# Shaping an antibody against a mycobacterial DUF732 protein

Our target was a DUF732 domain-containing protein from Mycobacterium, and our binder was an antibody Fv.

Target sequence: MANVEEHTQGFLVEWYGPQAPTNSIGDVVDRLNNSAASASTDGKQVRLLTAMGVPADDYAFGVFAAESAALVAQVCQDAGDPAQRISSAVGWMRSRDC

Starting design: VH: EVQLVESGGGLVQPGGSLRLSCAASEFTVDDYLMSWVRQAPGKGLEWVSVILETGTTYYADSVKGRFTISRDSSKNTLYLQMNSLRAEDTAVYYCARLLKSNAFEYWGQGTLVTVSS VL: DIQMTQPPSPLFASVGDRVTITCRASQSVKKWVAWYQQKPGKAPKLLIYKASTLQSGVPSRFSGSGSETEFTLTISSLQPDDFATYYCQQGNSYPWTFGQGTKVEIK

A model of the two together, with the target as the first chain:
């Protein structure tokens, strides 16, 4: 049986400027987790790995493991927090041994 | 230098359709917020629509359901499809590239749309 | 919708004057205000964004200030090239909105 993480990539999601939820990142995380859970119930491979607000830069980001950027965009849209930029990302957060 | 060149304006009857184009150079349209802003003759500026880097779109209430913003990556071009045109849509239409602050950094020269019987 | 209100036009001034144009938002737009200059037959030109950040290539005699609901564009010493119409714009909330414009005319 294929491992879910073998079929997923890392994606960086960004919110910037007026739309950045720097003071409410926890609420955004909750909405994103709920949206990702709903998509996973439908058999789609997506989960939020981490998120952070950077108030001084009017900036926030989230990192997803997902099948595609399109799925990440849909998850963010459904959460009510549409992504402003999505980039392919690589890093050590893919491993459970981190 | 960054350039934005609008085209496709002209005279059209009420209820007609028109598609505006905005050819971009020195940057990729998909990497920026891109927007249309219009100005009726002798009047102020009115925001029309924006497309985000992800393809998400927003519209002013006055055009919602009638206008569609889109882009074609292969041609590096932004579009505004205008349907069910009304006299009050008569304006110079500018395309613009935005800063992350939602300010309009670069503007094209504009293209005139006249909706008249 | 957030209304952006500028003082009535025209604003009469002479070369060398300090010119101040105010803009009021009907509700808080935080710092997310930009200012534009427009001359007849031309596209607008960005001067200031994020309330006080000067756009590259804009002369330093232009400055911006304010936050929340009240914003100001200042021209420290008006030059002949500065006779134009000036617009404020909020980018905080959709729909983004402009002030009606303030035309600076020769006294």
């Amino acid at each position: 049986m294929a491992n879910v993480e073998e079929h997923t990539q890392g994606f960086l999601v960004e919110w910037y400027g007026p739309q950045a939820p720097t003071n409410s990142i926890g609420d955004v995380v909750d909405r994103l987790n709920n949206s990702a859970a709903s998509a996973s119930t439908d058999g789609k491979q997506v989960r939020l790995l981490t998120a952070m607000g950077v108030p001084a830069d009017d900036y926030a980001f989230g990192v997803f493991a997902a099948e595609s950027a399109a799925l990440v965009a849909q998850v963010c849209q459904d959460a009510g927090d549409p992504a402003q930029r999505i980039s392919s990302a690589v890093g050590w957060m893919r491993s459970r041994d981190c | 230098e960054v350039q934005l060149v609008e085209s496709g304006g002209g005279l059209v009857q009420p209820g007609g359709s028109l598609r505006l184009s905005c050819a971009a150079s020195e940057f990729t349209v998909d990497d920026y917020l891109m927007s249309w802003v219009r100005q009726a003759p002798g009047k102020g500026l009115e925001w029309v629509s924006v497309i985000l880097e992800t393809g998400t779109t927003y519209y002013a209430d006055s055009v919602k359901g009638r206008f569609t913003i889109s882009r074609d990556s292969s041609k590096n071009t932004l579009y505004l499809q205008m349907n069910s045109l009304r006299a009050e849509d008569t304006a110079v239409y500018y395309c613009a590239r935005l800063l992350k602050s939602n300010a309009f950094e670069y503007w094209g020269q504009g293209t005139l749309v006249t909706v008249s019987s | 919708d957030i209304q952006m209100t500028q003082p009535p036009s025209p604003l009469f001034a002479s070369v060398g004057d300090r010119v101040t144009i105010t803009c009021r938002a009907s509700q808080s737009v935080k710092k997310w205000v930009a200012w534009y200059q427009q001359k007849p037959g031309k596209a607008p030109k960005l001067l200031i964004y994020k309330a006080s950040t000067l756009q590259s290539g804009v002369p330093s005699r232009f400055s911006g200030s304010g936050s929340e609901t009240e914003f100001t564009l200042t021209i420290s010493s008006l030059q002949p090239d500065d006779f134009a119409t000036y617009y404020c714009q909020q980018g905080n909330s959709y729909p983004w909105t402009f002030g009606q414009g303030t035309k600076v005319e020769i006294k």

The site combined strand residues E14, Y16, Y59 and Q84 to I86, loop residues G17 to Q19, D58, P82 and A83, and helical Q77. Numbering runs sequentially along each chain, and antibody residues carry VH or VL. All structures, and all verdicts on binding, came from computation rather than measurement.

Initially, VH L33, VH E53 and VH K100 surrounded the target's Y16, while VH L52 and VH T54 met the region around Q84. VH N102 and VL W32 covered P18, and VL K31 paired with D58. Each candidate was built on the best design so far, the template.

## 1. VH L33→W/VH S101→R

This candidate was predicted to lose a great deal of affinity. In CDR-H1, VH L33 had rested on Y16; in CDR-H3, VH S101 had grazed P18. Both replacements added bulk, but without a reliable pose, crowding remained a guess.

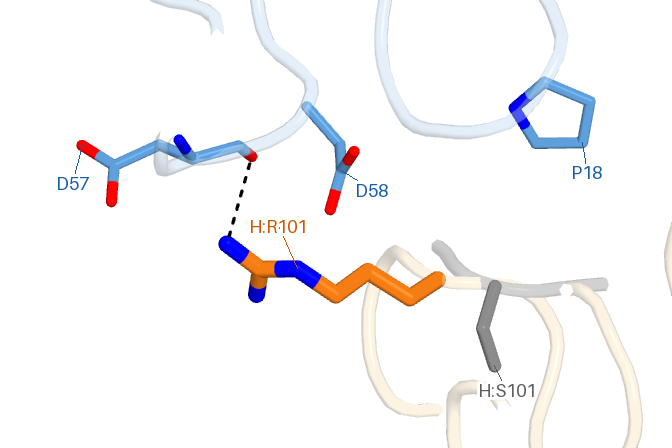
VH S101→R near P18, D57 and D58, with the old side chain gray, the new one orange and target residues blue. These views use one predicted model apiece and draw its polar contacts as dashes; the discussion ignores those that don't recur across predictions.

## 2. VH Y58→W

With VH Y58→W, modelled affinity probably stayed level with the template. Either ring only brushed P82 from CDR-H2, so extra aromatic surface apparently had little to meet. VH L33 also lost contact with Y16.

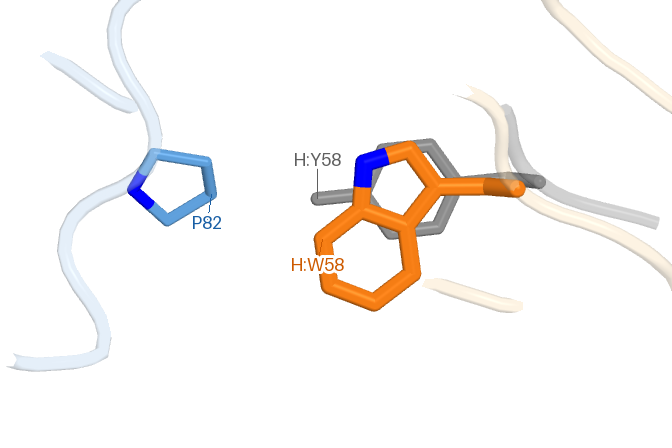
VH Y58→W beside P82.

## 3. VH K100→H

Against the template, VH K100→H roughly tied on predicted affinity. Histidine lay against Y16 as lysine had, though VH L33's packing and VH E53's hydrogen bond there disappeared. A full positive charge seemed dispensable.

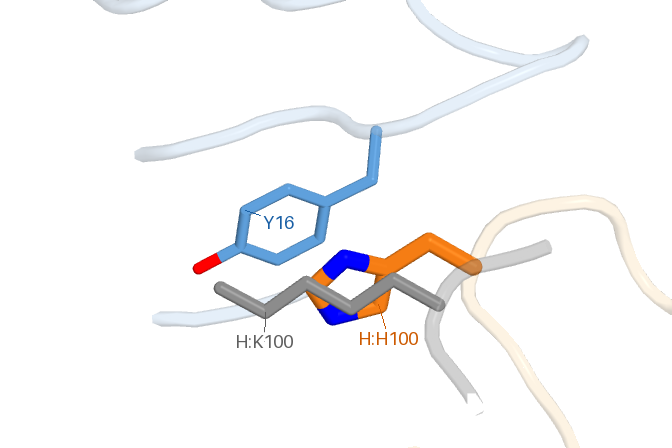
VH K100→H beside Y16.

## 4. VH T54→V/VH Y58→D/VH S101→F/VL W32→Q

This binder was expected to bind far less avidly, and no trustworthy pose emerged. Valine lacked the hydroxyl with which VH T54 could bond to A83's backbone, and glutamine lacked VL W32's broad cover of G17, P18 and D58. Neither could be blamed individually.

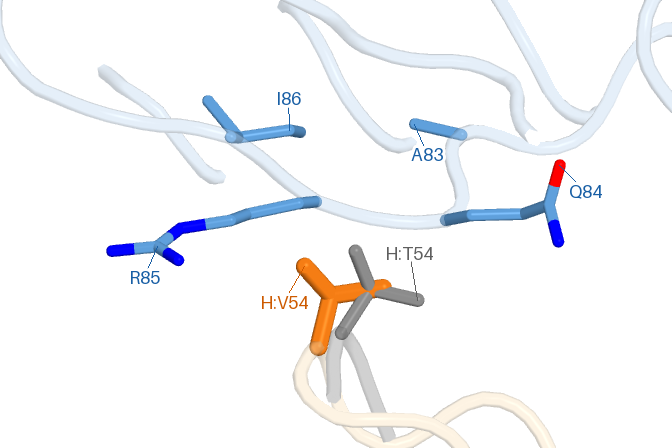
VH T54→V, overlaid on the earlier pose, with A83, Q84, R85 and I86.

## 5. VH L33→M

After VH L33→M, the modelled interface was plausibly as stable as before. Methionine took over leucine's contact with Y16, suggesting that another moderately sized hydrophobic group could serve.

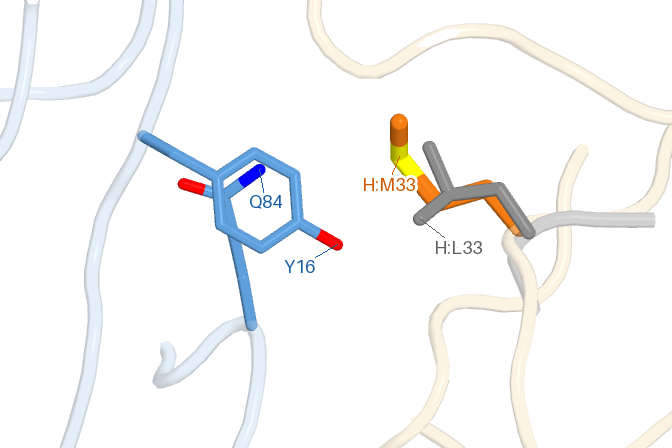
VH L33→M near Y16 and Q84.

## 6. VH N102→G

VH N102→G was predicted to lose affinity. Asparagine had leaned on P18 and hydrogen-bonded to Q19, whereas glycine held no lasting contact. This CDR-H3 position apparently needed a side chain against the target's loop.

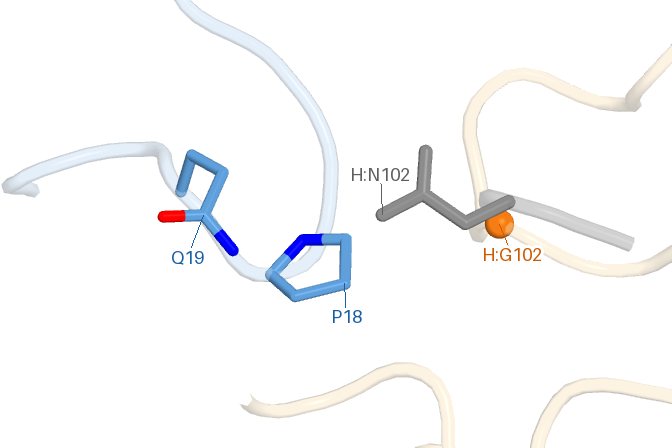
VH N102→G near P18 and Q19.

## 7. VH T54→M/VH Y58→W/VH K100→M/VH S101→V

Here, computed affinity probably sank far below the template, leaving no dependable pose. VH Y58→W had been tolerated alone. Removing the hydroxyl beside A83 was one possible cause, entangled with the other edits.

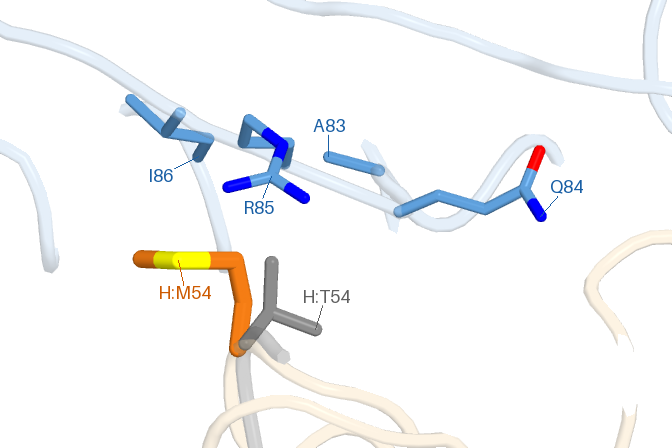
VH T54→M near A83, Q84, R85 and I86.

## 8. VL N92→Q

VL N92→Q came out about even on predicted affinity. This CDR-L3 position went from skimming P18 and Q19 to bonding with Q19 through its backbone, and VH E53 gained packing and a salt bridge with R85. The added contacts brought no clear benefit.

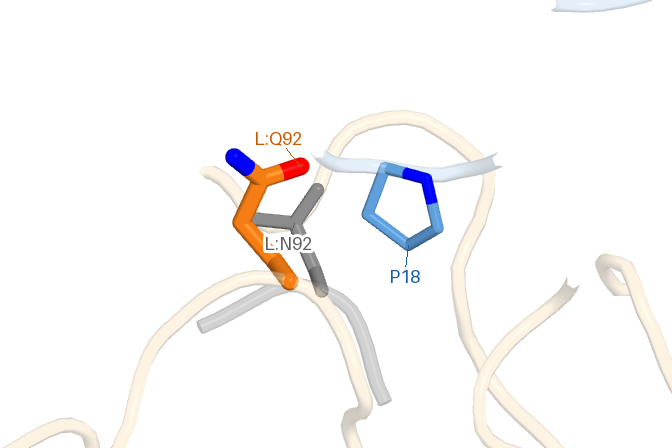
VL N92→Q beside P18.

## 9. VH T56→N/VH S101→T/VH N102→Y/VL W32→Y

This candidate was expected to bind much less avidly than the template. It replaced both VH N102 and VL W32, which had covered P18. That may have spoiled the fit, though the pose was too uncertain to tell.

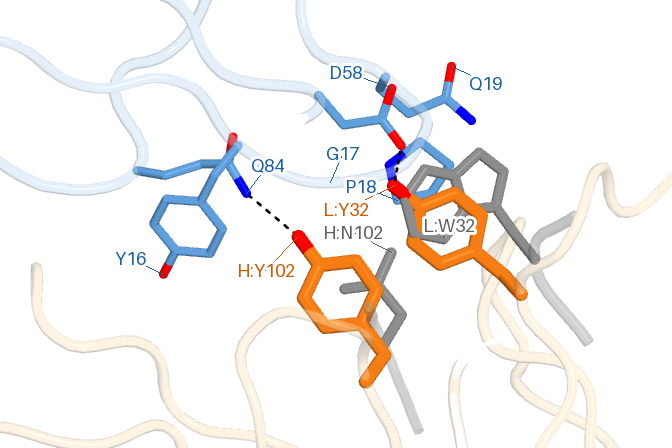
VL W32→Y and VH N102→Y around Y16, G17, P18, Q19 and D58.

## 10. VH N102→T

With VH N102→T, the computed interface was plausibly less stable. Threonine still met P18, but the Q19 hydrogen bond vanished, as did VH L33's contact with Y16. Its branched shape perhaps fitted less well than asparagine's flat, polar end.

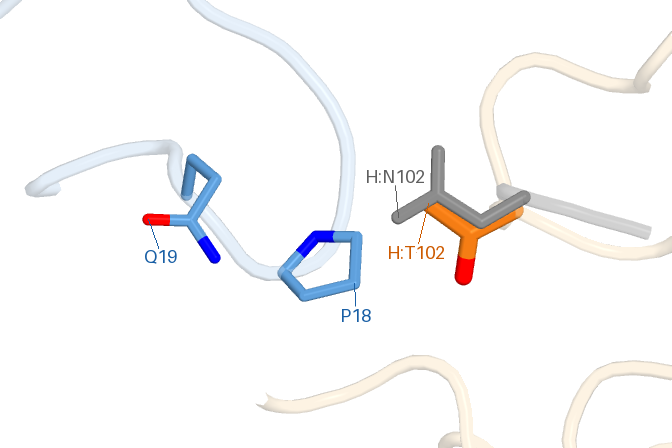
VH N102→T near P18 and Q19.

## 11. VH L33→W/VH K100→Y/VL K31→R/VL G91→Y

This variant was predicted to lose affinity heavily. Large rings replaced two neighbours of Y16 and a glycine bordering P18, while D58's partner stayed positive. Overcrowding was conceivable, but there was no credible pose to inspect.

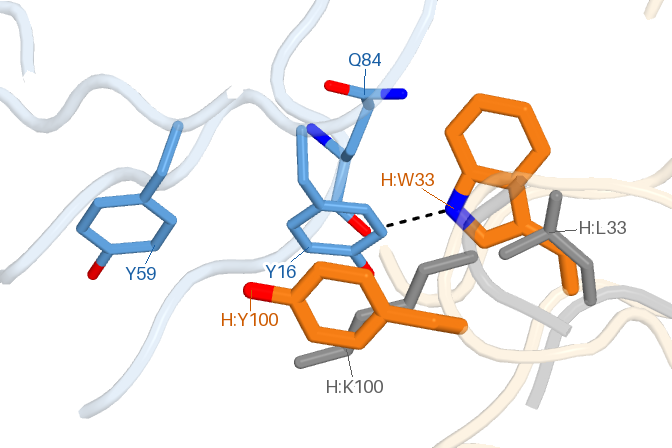
VH K100→Y and VH L33→W around Y16, Y59 and Q84.

## 12. VH L52→Y/VH K100→R

Modelled affinity probably rose above the template, and this candidate replaced it. Tyrosine kept leucine's contact with Q84, and arginine kept lysine's with Y16, despite lying near positively charged R85. VH E53 now touched R85, and VH T54 gained a backbone-to-backbone hydrogen bond with Q84. The broader, flatter side chains may have seated the loops better, though their contributions were inseparable.

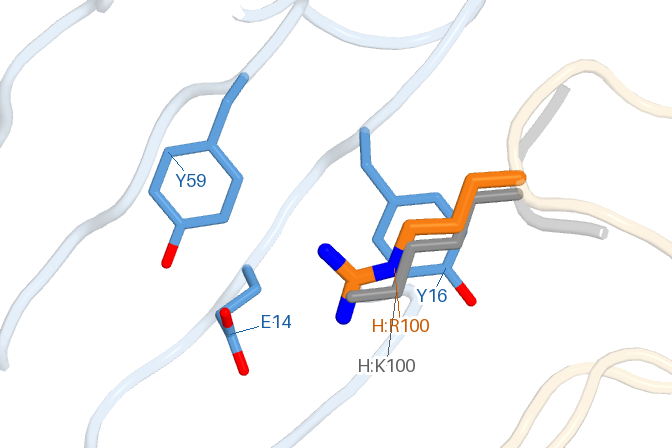
VH K100→R near E14, Y16 and Y59.

## 13. VH E53→K/VH T56→S

Against the new template, this pair lost badly on predicted affinity. VH K53 kept the Y16 hydrogen bond but put positive charge beside R85, where glutamate had been complementary. VH S56 gave up threonine's faint contacts with Q77, P82 and A83. Repulsion was a likely contributor, although it was not isolated.

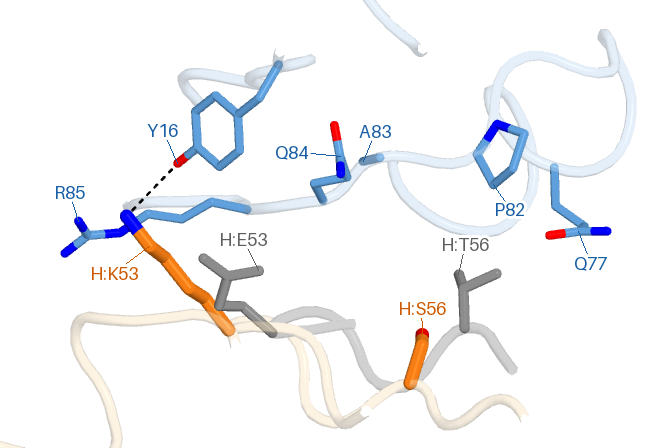
VH E53→K and VH T56→S near Y16, Q77, P82, A83, Q84 and R85.

## 14. VH Y52→S/VH Y58→F/VL K31→L/VL N92→H

This binder was expected to bind far less avidly. VH S52 abandoned Q84 and only grazed A83, while VL L31 lost the salt bridge to D58, which VL K50 picked up. The other edited positions stayed peripheral. VH L33's Y16 contact and VH T54's backbone bond to Q84 also went, suggesting a broadly loosened interface.

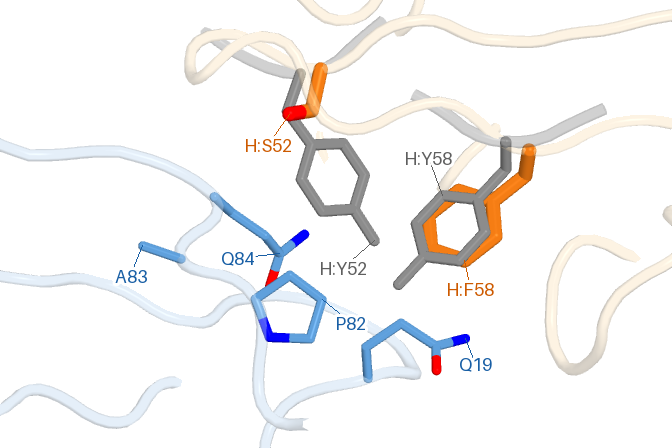
VH Y52→S and VH Y58→F near Q19, P82, A83 and Q84.

## 15. VL N92→Q

On this template, VL N92→Q left the modelled interface plausibly as stable as before. Both amides merely skimmed P18 and Q19, so the added length seemed to matter little.

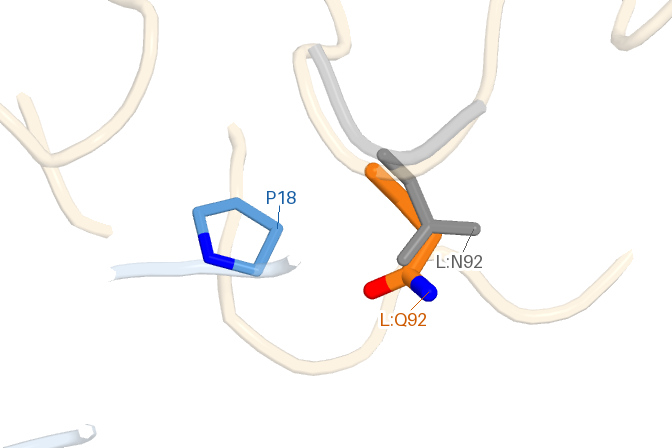
VL N92→Q next to P18.

## 16. VH E53→T/VH R100→V/VH S101→L/VH N102→T

This candidate was predicted to lose much of its affinity and had no convincing pose. Short, branched residues replaced two long side chains that had reached Y16, and VH N102→T had already been unfavorable alone. Several losses may have compounded.

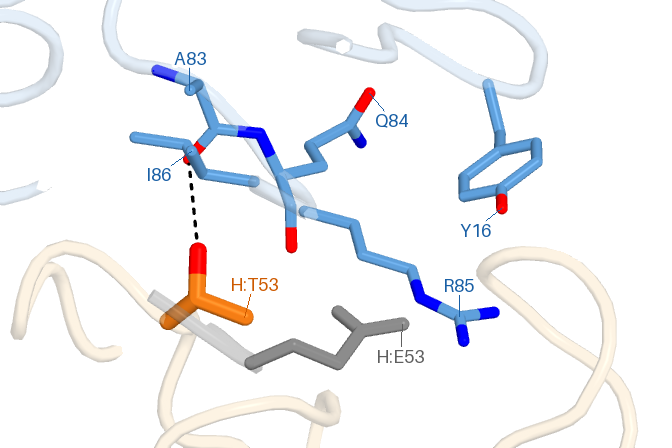
VH E53→T near Y16, A83, Q84, R85 and I86.

## 17. VH T56→I

With VH T56→I, computed affinity probably climbed, making this the template. Threonine had only brushed the target; isoleucine settled onto P82, whose nonpolar ring plausibly suited it. VH R100 gained a salt bridge to E14, and Q19 exchanged its hydrogen bond with VH N102 for one with VL N92's backbone.

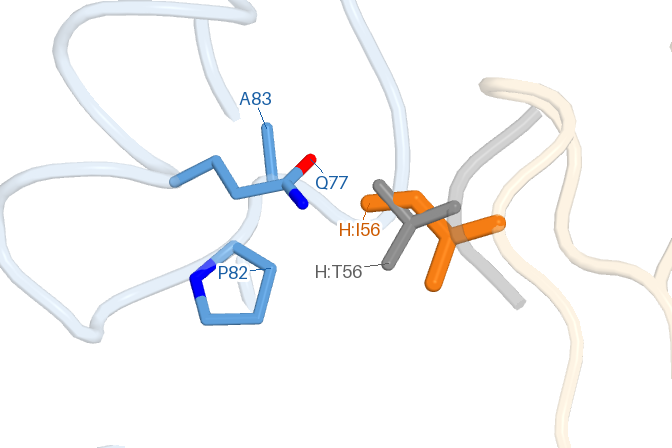
VH T56→I near Q77, P82 and A83.

## 18. VH L33→V/VH T54→S/VH N102→D/VL N92→Q

Against that template, this candidate won on predicted affinity and was carried forward. VH V33 still touched Y16. VH S54 gave up packing on A83 and I86 but kept its hydrogen bonds and added another to Q84. VH D102, shaped much like asparagine, stayed on P18, and VL Q92 retained the backbone bond to Q19. The smaller serine may have fitted the strand better, but no single edit could claim the gain.

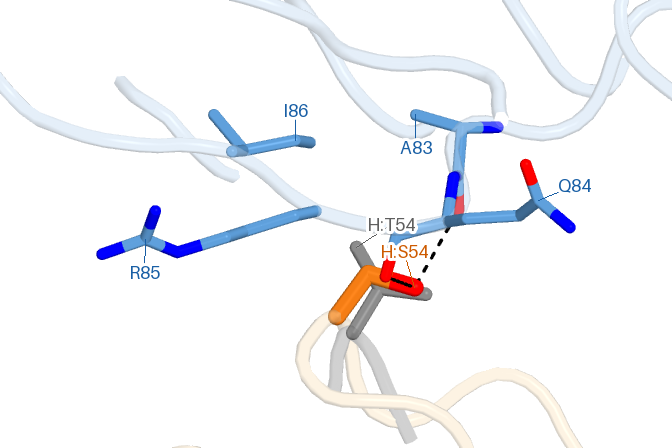
VH T54→S near A83, Q84, R85 and I86.

## What this target wants

Candidate 18 was the best overall, with a confidently modelled interface and predicted binding far better than the start. It carried VH L33→V/VH L52→Y/VH T54→S/VH T56→I/VH K100→R/VH N102→D/VL N92→Q.

Final design: VH: EVQLVESGGGLVQPGGSLRLSCAASEFTVDDYVMSWVRQAPGKGLEWVSVIYESGITYYADSVKGRFTISRDSSKNTLYLQMNSLRAEDTAVYYCARLLRSDAFEYWGQGTLVTVSS VL: DIQMTQPPSPLFASVGDRVTITCRASQSVKKWVAWYQQKPGKAPKLLIYKASTLQSGVPSRFSGSGSETEFTLTISSLQPDDFATYYCQQGQSYPWTFGQGTKVEIK

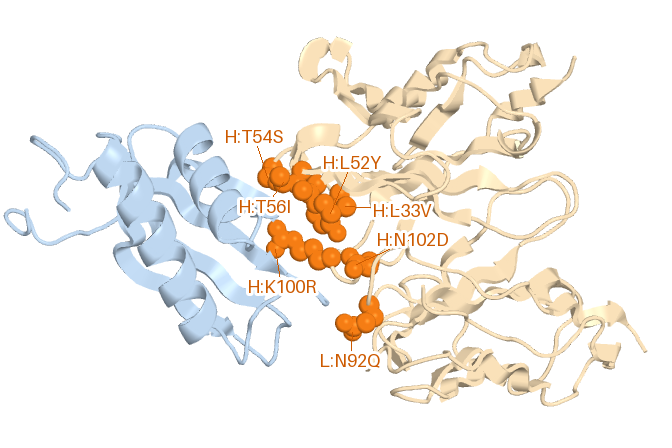
The final complex, with the target pale blue, the binder pale orange and side chains that differ from the start as orange spheres.

The predictions favored enclosing Y16 with a modest hydrophobic residue at VH 33, tyrosine at VH 52, glutamate at VH 53 and arginine at VH 100, which also reached E14. They favored a small hydroxyl-bearing residue at VH 54 for A83 and Q84, and isoleucine at VH 56 for P82, the only edit that improved a design by itself. Around P18, they favored asparagine or aspartate at VH 102 and tryptophan at VL 32, with lysine at VL 31 facing D58.

They disfavored glycine or threonine at VH 102. More tentatively, since these edits came only in combinations, they argued against tryptophan at VH 33, lysine at VH 53, losing the hydroxyl at VH 54, shrinking VH 52 to serine, and enlarging VH S101.